The target was a glutaredoxin domain-containing protein from Chloroflexota.

Target sequence: MPLTLVMINRTSGCPQSTLARRILDDLGVDYVEQHYDVDPAVRERLLRWTGFLSIPTLYVADGDPAQPISPPEPITPGTSPRGIDRGSMLTEPSTDQLLAWLRKHGLTRASEWVLG

Starting binder: SSLLEELVEAVEGGRSDDAERLAVELMLEEFGDPDFAREFVEFVRYLMKHMPDKTRPEKIRRMEAFLEELREEREQ

Predicted complex (target, then binder):
Amino acid sequence: MPLTLVMINRTSGCPQSTLARRILDDLGVDYVEQHYDVDPAVRERLLRWTGFLSIPTLYVADGDPAQPISPPEPITPGTSPRGIDRGSMLTEPSTDQLLAWLRKHGLTRASEWVLG
Amino acid sequence: SSLLEELVEAVEGGRSDDAERLAVELMLEEFGDPDFAREFVEFVRYLMKHMPDKTRPEKIRRMEAFLEELREEREQ
């Protein structure tokens, strides 16, 4: 079953989301965008997972784009998820954090998507 | 020469610290907003660190495209 990379962002401008999109496009990584400012279910999940409305939030799914392949690893209550590798999920990453996370999930090699 | 021209020269020369400084200066001149400066600097670092085999025109084109997209977002 092919993996799906999901990015939660918003429809209005967000420099952090623009950076993530540029990197994904440059690497040829396919992804599905979900917008918390349009879809209340996305907003509810984002708030539940991050404790805020933190974007971009990326996660890996394998059938249902509403479900990460594993529950995101817990973080200390009241702290920001920013830049923390939560296994299936990563929020507001730096460039280095994003690339390491994509590599960990085998997403930085476009040929893997074609073969799967 | 302009800050963009100096940034291009730093990238071509592999001068990562200079490129980061010049990217900050350019973003502060263009936008004055630290959030925009941060993301452009991160992209310059990406190009320098993770795309060493890209040609100079390709790196410059990507930098300029990202800068234009940030300009468009500012106008929203």
């Amino acid at each position: 079953m092919p993996l799906t990379l999901v990015m939660i962002n918003r429809t209005s401008g967000c420099p952090q989301s623009t950076l993530a999109r540029r990197i994904l496009d440059d690497l040829g990584v396919d992804y599905v965008e979900q917008h918390y400012d349009v879809d209340p279910a996305v907003r509810e999940r984002l708030l539940r997972w991050t404790g805020f409305l933190s974007i971009p939030t990326l996660y890996v799914a394998d059938g249902d784009p509403a479900q990460p392949i594993s529950p995101p690893e817990p973080i200390t209550p009241g702290t920001s998820p920013r830049g923390i590798d939560r296994g299936s999920m990563l929020t507001e990453p730096s460039t280095d954090q994003l690339l390491a996370w994509l590599r960990k999930h085998g997403l930085t090699r476009a040929s893997e998507w074609v073969l799967g | 020469s302009s800050l963009l021209e100096e940034l291009v020269e730093a990238v071509e020369g592999g001068r990562s610290d200079d490129a980061e400084r010049l990217a900050v200066e350019l973003m502060l001149e263009e936008f004055g907003d630290p959030d925009f400066a941060r993301e452009f600097v991160e992209f310059v670092r990406y190009l320098m660190k993770h795309m060493p085999d890209k040609t100079r025109p390709e790196k410059i084109r990507r930098m300029e495209a990202f800068l234009e997209e940030l300009r468009e977002e500012r106008e929203q």

All structures and outcomes here came from computation, and none was measured.

The first step was Glu39His, in the binder's third helix, where the glutamate lay against target Pro15 and Gln16. The substitution appeared to have no effect on predicted binding, so the starting design remained the baseline. Histidine kept both contacts and also reached target Leu19, suggesting that a negative charge was not essential here.

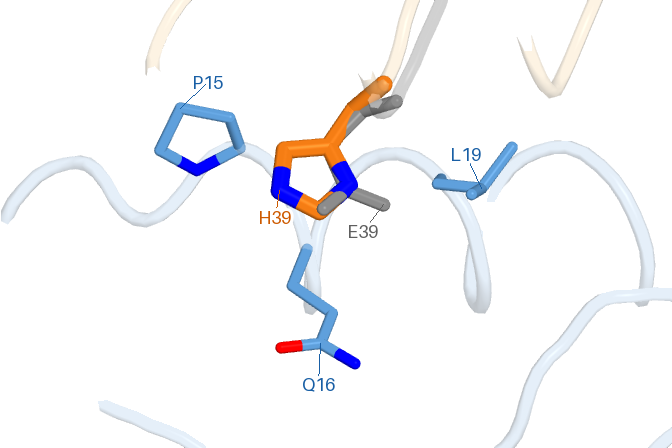
Glu39His near target Pro15, Gln16 and Leu19, with the old side chain in gray, the new in orange and target residues in blue. The close-ups each come from a single predicted structure, whose polar contacts are dashed; the discussion ignores those that don't recur across predictions.

Phe43Asp replaced a helix 3 ring that rested on target Leu19 and Arg22. In predicted binding, variant versus baseline was a tie, and Phe43 stayed. Aspartate still touched Leu19 and formed a salt bridge with Arg22, which may have made up for the lost aromatic surface.

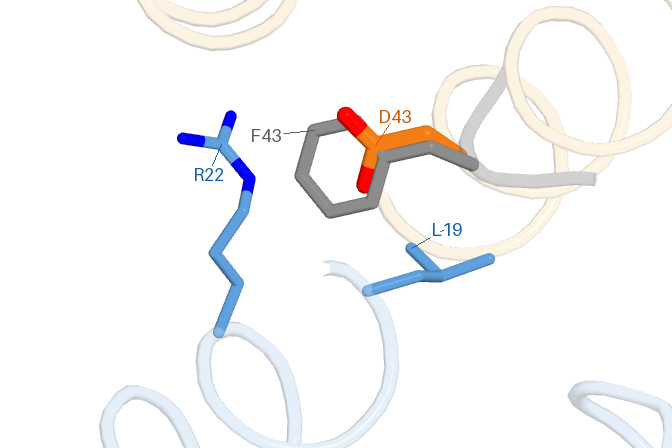
Phe43Asp beside target Leu19 and Arg22.

Tyr46Gln changed a helix 3 residue that touched target Ile23, Asp26, Thr95 and Leu99 and hydrogen-bonded to Asp26. Once it was made, the binder was expected to grip more loosely than the baseline, so it was dropped. The variant could not be placed reliably on the target, leaving no new contacts to inspect. Glutamine can form hydrogen bonds, but probably could not replace the ring's broad surface.

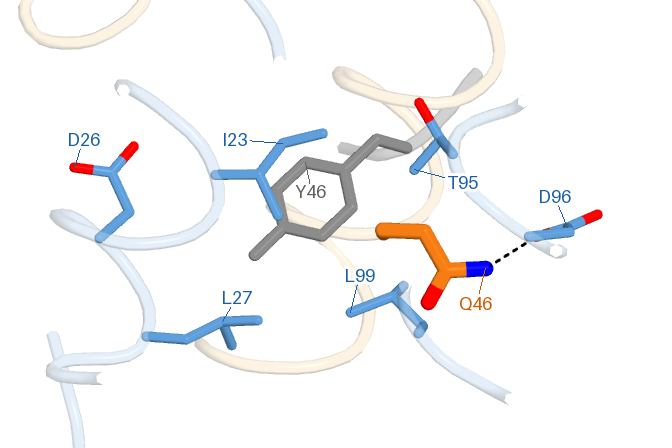
Tyr46Gln with target Ile23, Asp26, Leu27, Thr95, Asp96 and Leu99.

Glu69Asp shortened a helix 4 side chain that touched target Thr18 and formed salt bridges with target Arg21 and Arg22. The consequence for modelled binding was a large improvement, and this became the baseline. Aspartate kept the same partners. Elsewhere, binder Phe43 reached target Ile23, and binder His50 gained hydrogen bonding to the backbone of target Val114. The shorter acid may have let the binder settle better while preserving its charge pairing, though the local contacts alone did not explain the gain.

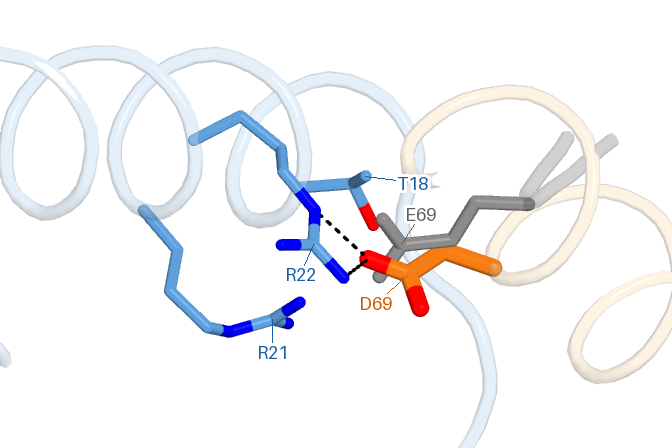
Glu69Asp with target Thr18, Arg21 and Arg22.

Glu39Ala trimmed a side chain that now touched target Pro15, Gln16 and Leu19. It gave a lower predicted affinity and was not kept. Alanine reached only Pro15. Despite a few gains nearby, binder Tyr46 lost target Leu99, and binder His50 lost its hydrogen bonding to target Val114. Since histidine had been tolerated, lack of reach was a likelier cause than lack of charge.

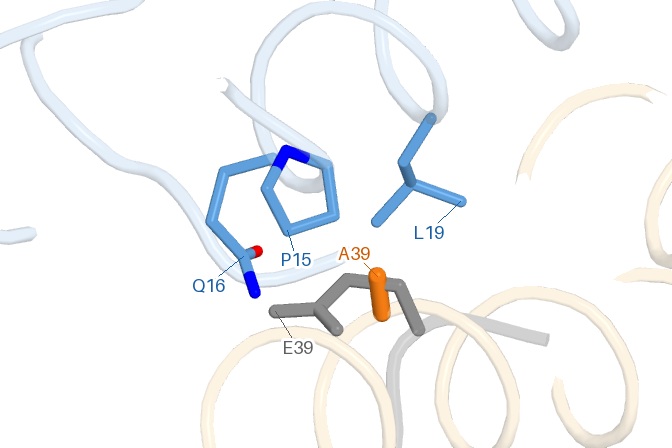
Glu39Ala near target Pro15, Gln16 and Leu19.

The next step, Arg62Met, replaced a helix 4 arginine that formed a salt bridge with target Asp26. It appeared to impair predicted binding severely, and Arg62 was retained. Methionine still touched Asp26 but offered it no countercharge, and binder His50 again lost its bonding to target Val114. Putting a nonpolar group against a carboxylate in place of an ion pair was probably costly.

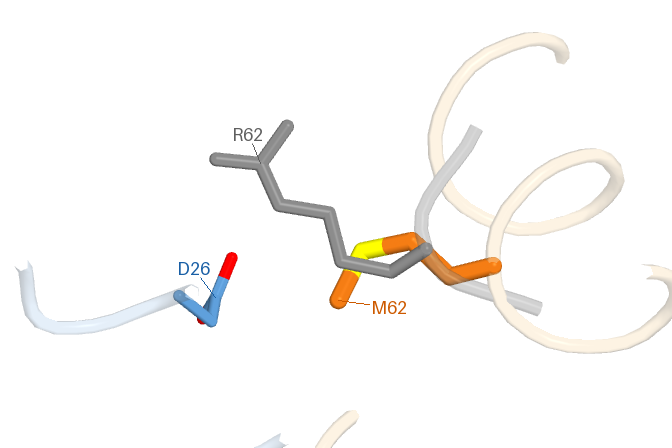
Arg62Met beside target Asp26.

Tyr46Ala removed the ring that spanned target Ile23, Asp26, Thr95 and Leu99, along with its hydroxyl. The computed binding comparison went to the baseline, which stood. Alanine touched only Thr95, and the binder shifted, with its Glu39 and Glu42 both leaving target Leu19. The tyrosine seemed to help set the binder's position as well as fill space.

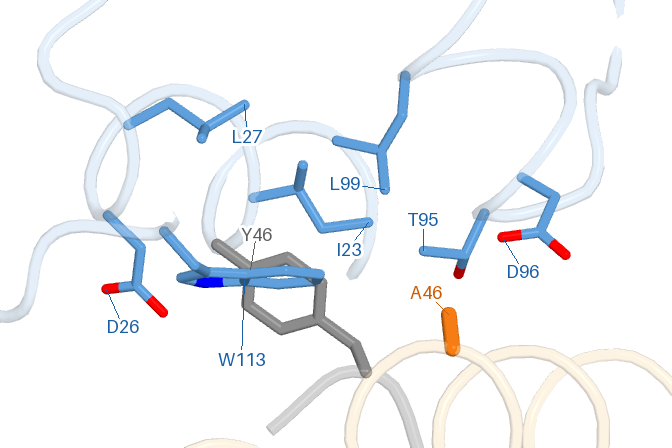
Tyr46Ala among target residues including Ile23, Asp26, Thr95 and Leu99.

Met51Phe altered the loop after helix 3, where methionine lay against Glu112 and Trp113 in the target's C-terminal tail. With this substitution, the binder was predicted to hold on far more loosely, so Met51 stayed. Phenylalanine touched target Asp26 instead, while binder His50 lost its hydrogen bonding to target Val114 and binder Pro52 lost contact with that residue too. The rigid ring apparently could not follow the tail as flexible methionine had.

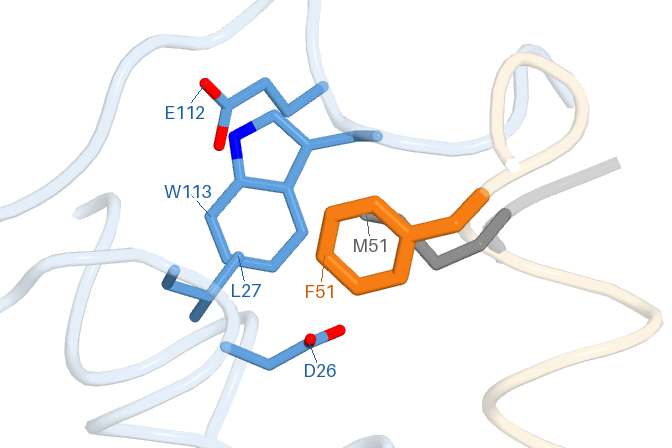
Met51Phe with target Asp26, Leu27, Glu112 and Trp113.

Tyr46Glu put an acid where tyrosine had hydrogen-bonded to target Asp26 and touched target Ile23, Thr95 and Leu99. Modelled binding worsened greatly as a result, and the variant was discarded. The binder moved, and the glutamate was left hydrogen-bonding to Thr95 alone. Loss of the ring plausibly hurt all three replacements, with repulsion from Asp26 perhaps adding to the cost here.

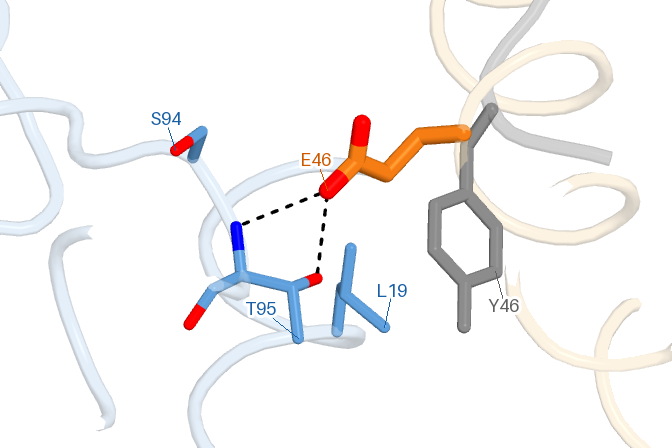
Tyr46Glu near target Leu19, Ser94 and Thr95, with the old binder overlaid on the new pose.

Phe66Val changed a helix 4 ring that sat against target Thr18, Leu19 and Arg22. It gave a severely compromised predicted affinity, and the baseline was unchanged. No trustworthy bound arrangement emerged, so the cause was uncertain. Valine is much smaller and less suited to helices, and may have left this patch uncovered.

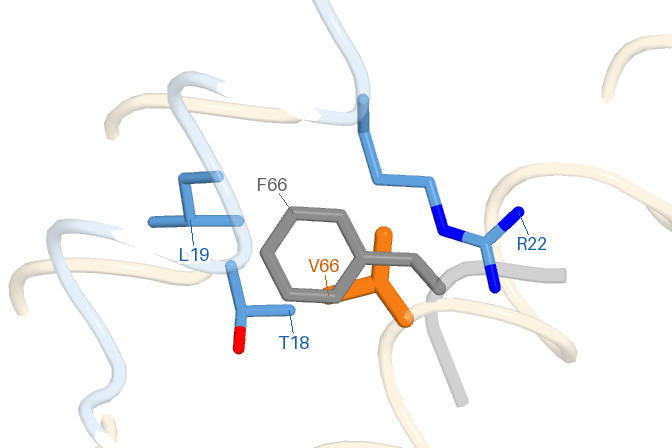
Phe66Val with target Thr18, Leu19 and Arg22.

Glu73Leu came near the end of helix 4, where glutamate touched target Gly13 and hydrogen-bonded to target Thr18. It appeared to weaken computed binding greatly and was rejected. Leucine lay against target Gly13, Cys14 and Pro15, but the hydrogen bond was gone, and binder His50 lost some of its hold on the target's tail. The new nonpolar contacts seemed a poor exchange for a specific polar one.

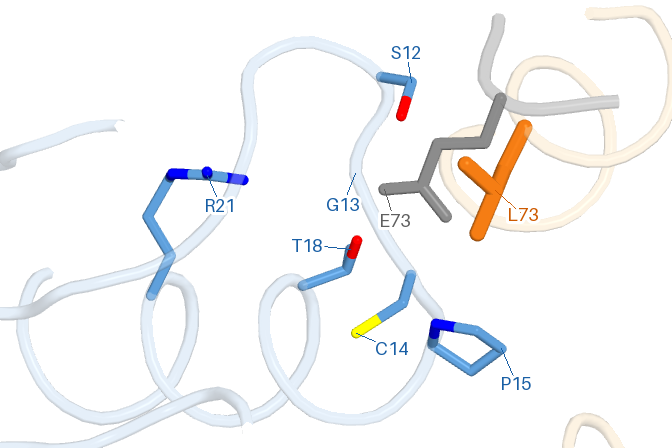
Glu73Leu near target Gly13, Cys14, Pro15 and Thr18.

Glu39Asp shortened the acid lying against target Pro15, Gln16 and Leu19. Against the baseline, predicted binding came out about even, and Glu39 was kept. Aspartate lost Leu19 but retained Pro15 and Gln16. Taken with histidine and alanine, this suggested that a polar side chain reaching those two residues was sufficient.

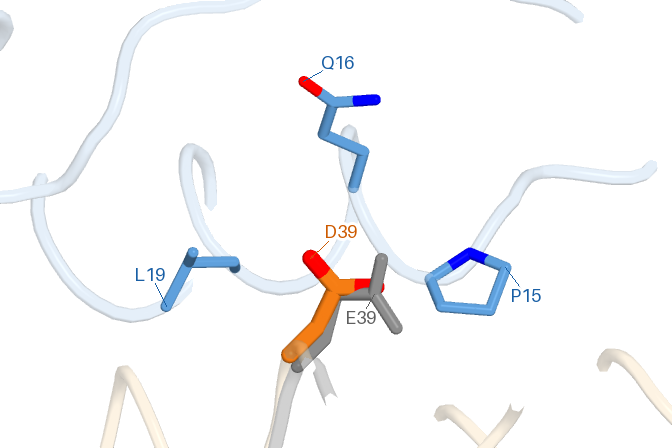
Glu39Asp near target Pro15, Gln16 and Leu19.

Glu72Arg reversed the charge of a helix 4 residue that had no consistent contact with the target. Once it was made, the binder was expected to grip more tightly, and this became the baseline. Arginine found no lasting partner on the target either. Binder Phe43 and Arg62 gained close contact with target Asp26, while salt bridges from binder Lys54 to target Asp26 and from binder Asp69 to target Arg21 disappeared. These mixed changes gave no clear explanation, although an indirect electrostatic effect was possible.

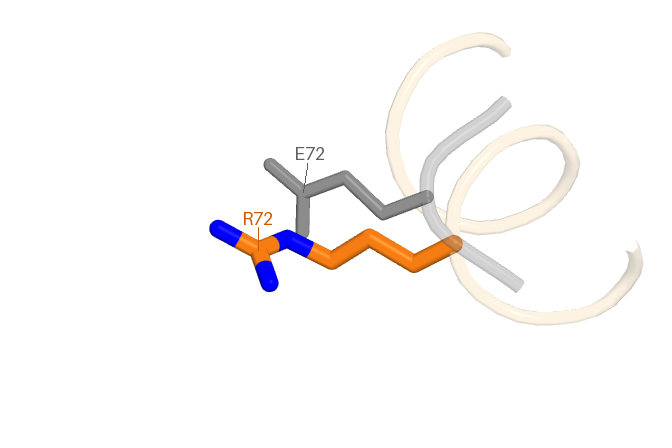
Glu72Arg with the old binder overlaid on the new pose and no target residue near enough to draw.

The next step combined Phe36Val, Lys49Ile and Leu70Met. In helix 3, Phe36 touched target Pro15 and Thr18, and Lys49 formed a salt bridge with target Asp96; in helix 4, Leu70 only grazed target Thr18. The joint consequence was improved predicted binding, and all three entered the baseline. Val36 kept Pro15, Ile49 brushed target Val114 and Gly116, and Met70 rested more fully on Thr18. Binder Lys54 also regained its salt bridge with target Asp26. A better fit around Thr18 may have helped, but no single substitution could be credited.

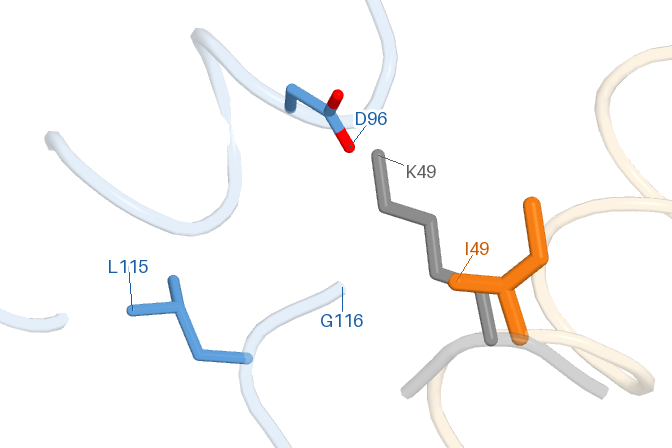
Lys49Ile with target Asp96, Leu115 and Gly116.

Glu39Ile, Met51Phe and Ala65Val were also made together. Glu39 touched target Pro15, Gln16 and Leu19, Met51 touched target Glu112 and Trp113, and Ala65, in helix 4, touched target Arg22. The set gave a far lower predicted affinity, and none was kept. Ile39 and Val65 retained their partners, whereas Phe51 moved to target Leu27 and binder His50 and Pro52 lost their links to target Val114. Phe51 was the likeliest cause, having done similar damage alone, though the other two could have contributed.

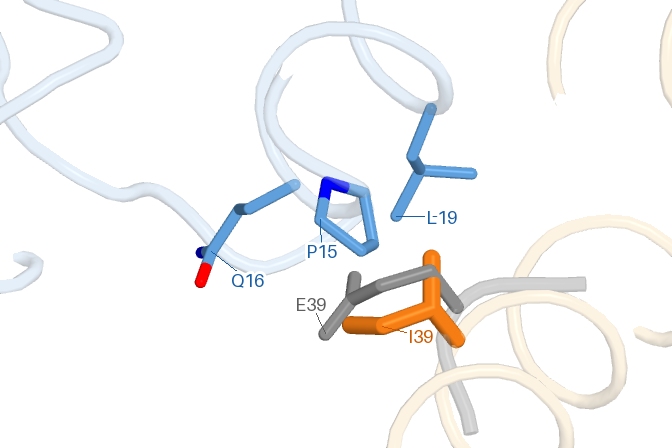
Glu39Ile near target Pro15, Gln16 and Leu19.

Phe66Ile put a branched aliphatic side chain in place of the ring covering target Thr18, Leu19 and Arg22. It appeared to impair modelled binding severely, so Phe66 stayed. Isoleucine reached only Arg22, and binder Ala65 lost contact with that residue. Together with the valine result, this suggested that the site needed the ring's size and shape, beyond simple hydrophobicity.

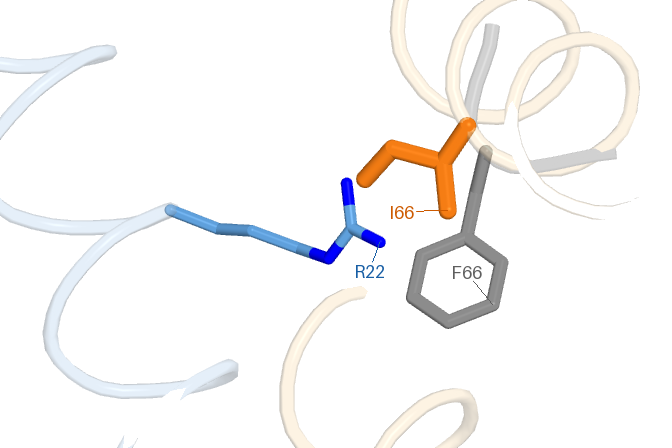
Phe66Ile beside target Arg22, with the old binder overlaid on the new pose.

The best design overall carried Phe36Val, Lys49Ile, Glu69Asp, Leu70Met and Glu72Arg. Its predicted binding was far better than that of the starting binder, and its interface was modelled with confidence.

Final binder: SSLLEELVEAVEGGRSDDAERLAVELMLEEFGDPDVAREFVEFVRYLMIHMPDKTRPEKIRRMEAFLEDMRREREQ

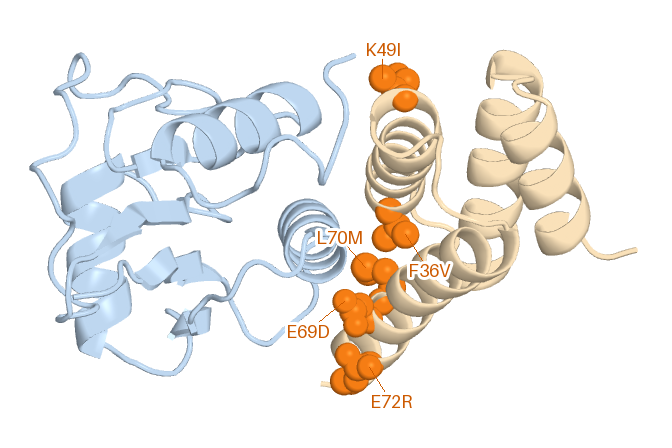
The final complex, with the target in pale blue, the binder in pale orange and side chains that differ from the start as orange spheres.

For this target, the predictions favored two aromatic anchors: binder Tyr46 across target Ile23, Asp26, Thr95 and Leu99, and binder Phe66 over target Thr18, Leu19 and Arg22. Around them they favored matched polar partners, with binder Arg62 at target Asp26, the short acid Asp69 at target Arg21 and Arg22, and binder Glu73 hydrogen-bonded to target Thr18. Binder His50, Met51 and Pro52 held the target's tail, a contact that weakened in many of the poorer variants. Arginine was preferred to glutamate at binder position 72, and Val36, Ile49 and Met70 were favored as a set.

There was some latitude at binder position 39, which accepted histidine or aspartate, and at 43, which accepted aspartate in the starting design. The predictions argued against removing the ring at 46 or 66, trading the polar partners at 62 or 73 for nonpolar side chains, cutting 39 back to alanine, or placing phenylalanine at 51.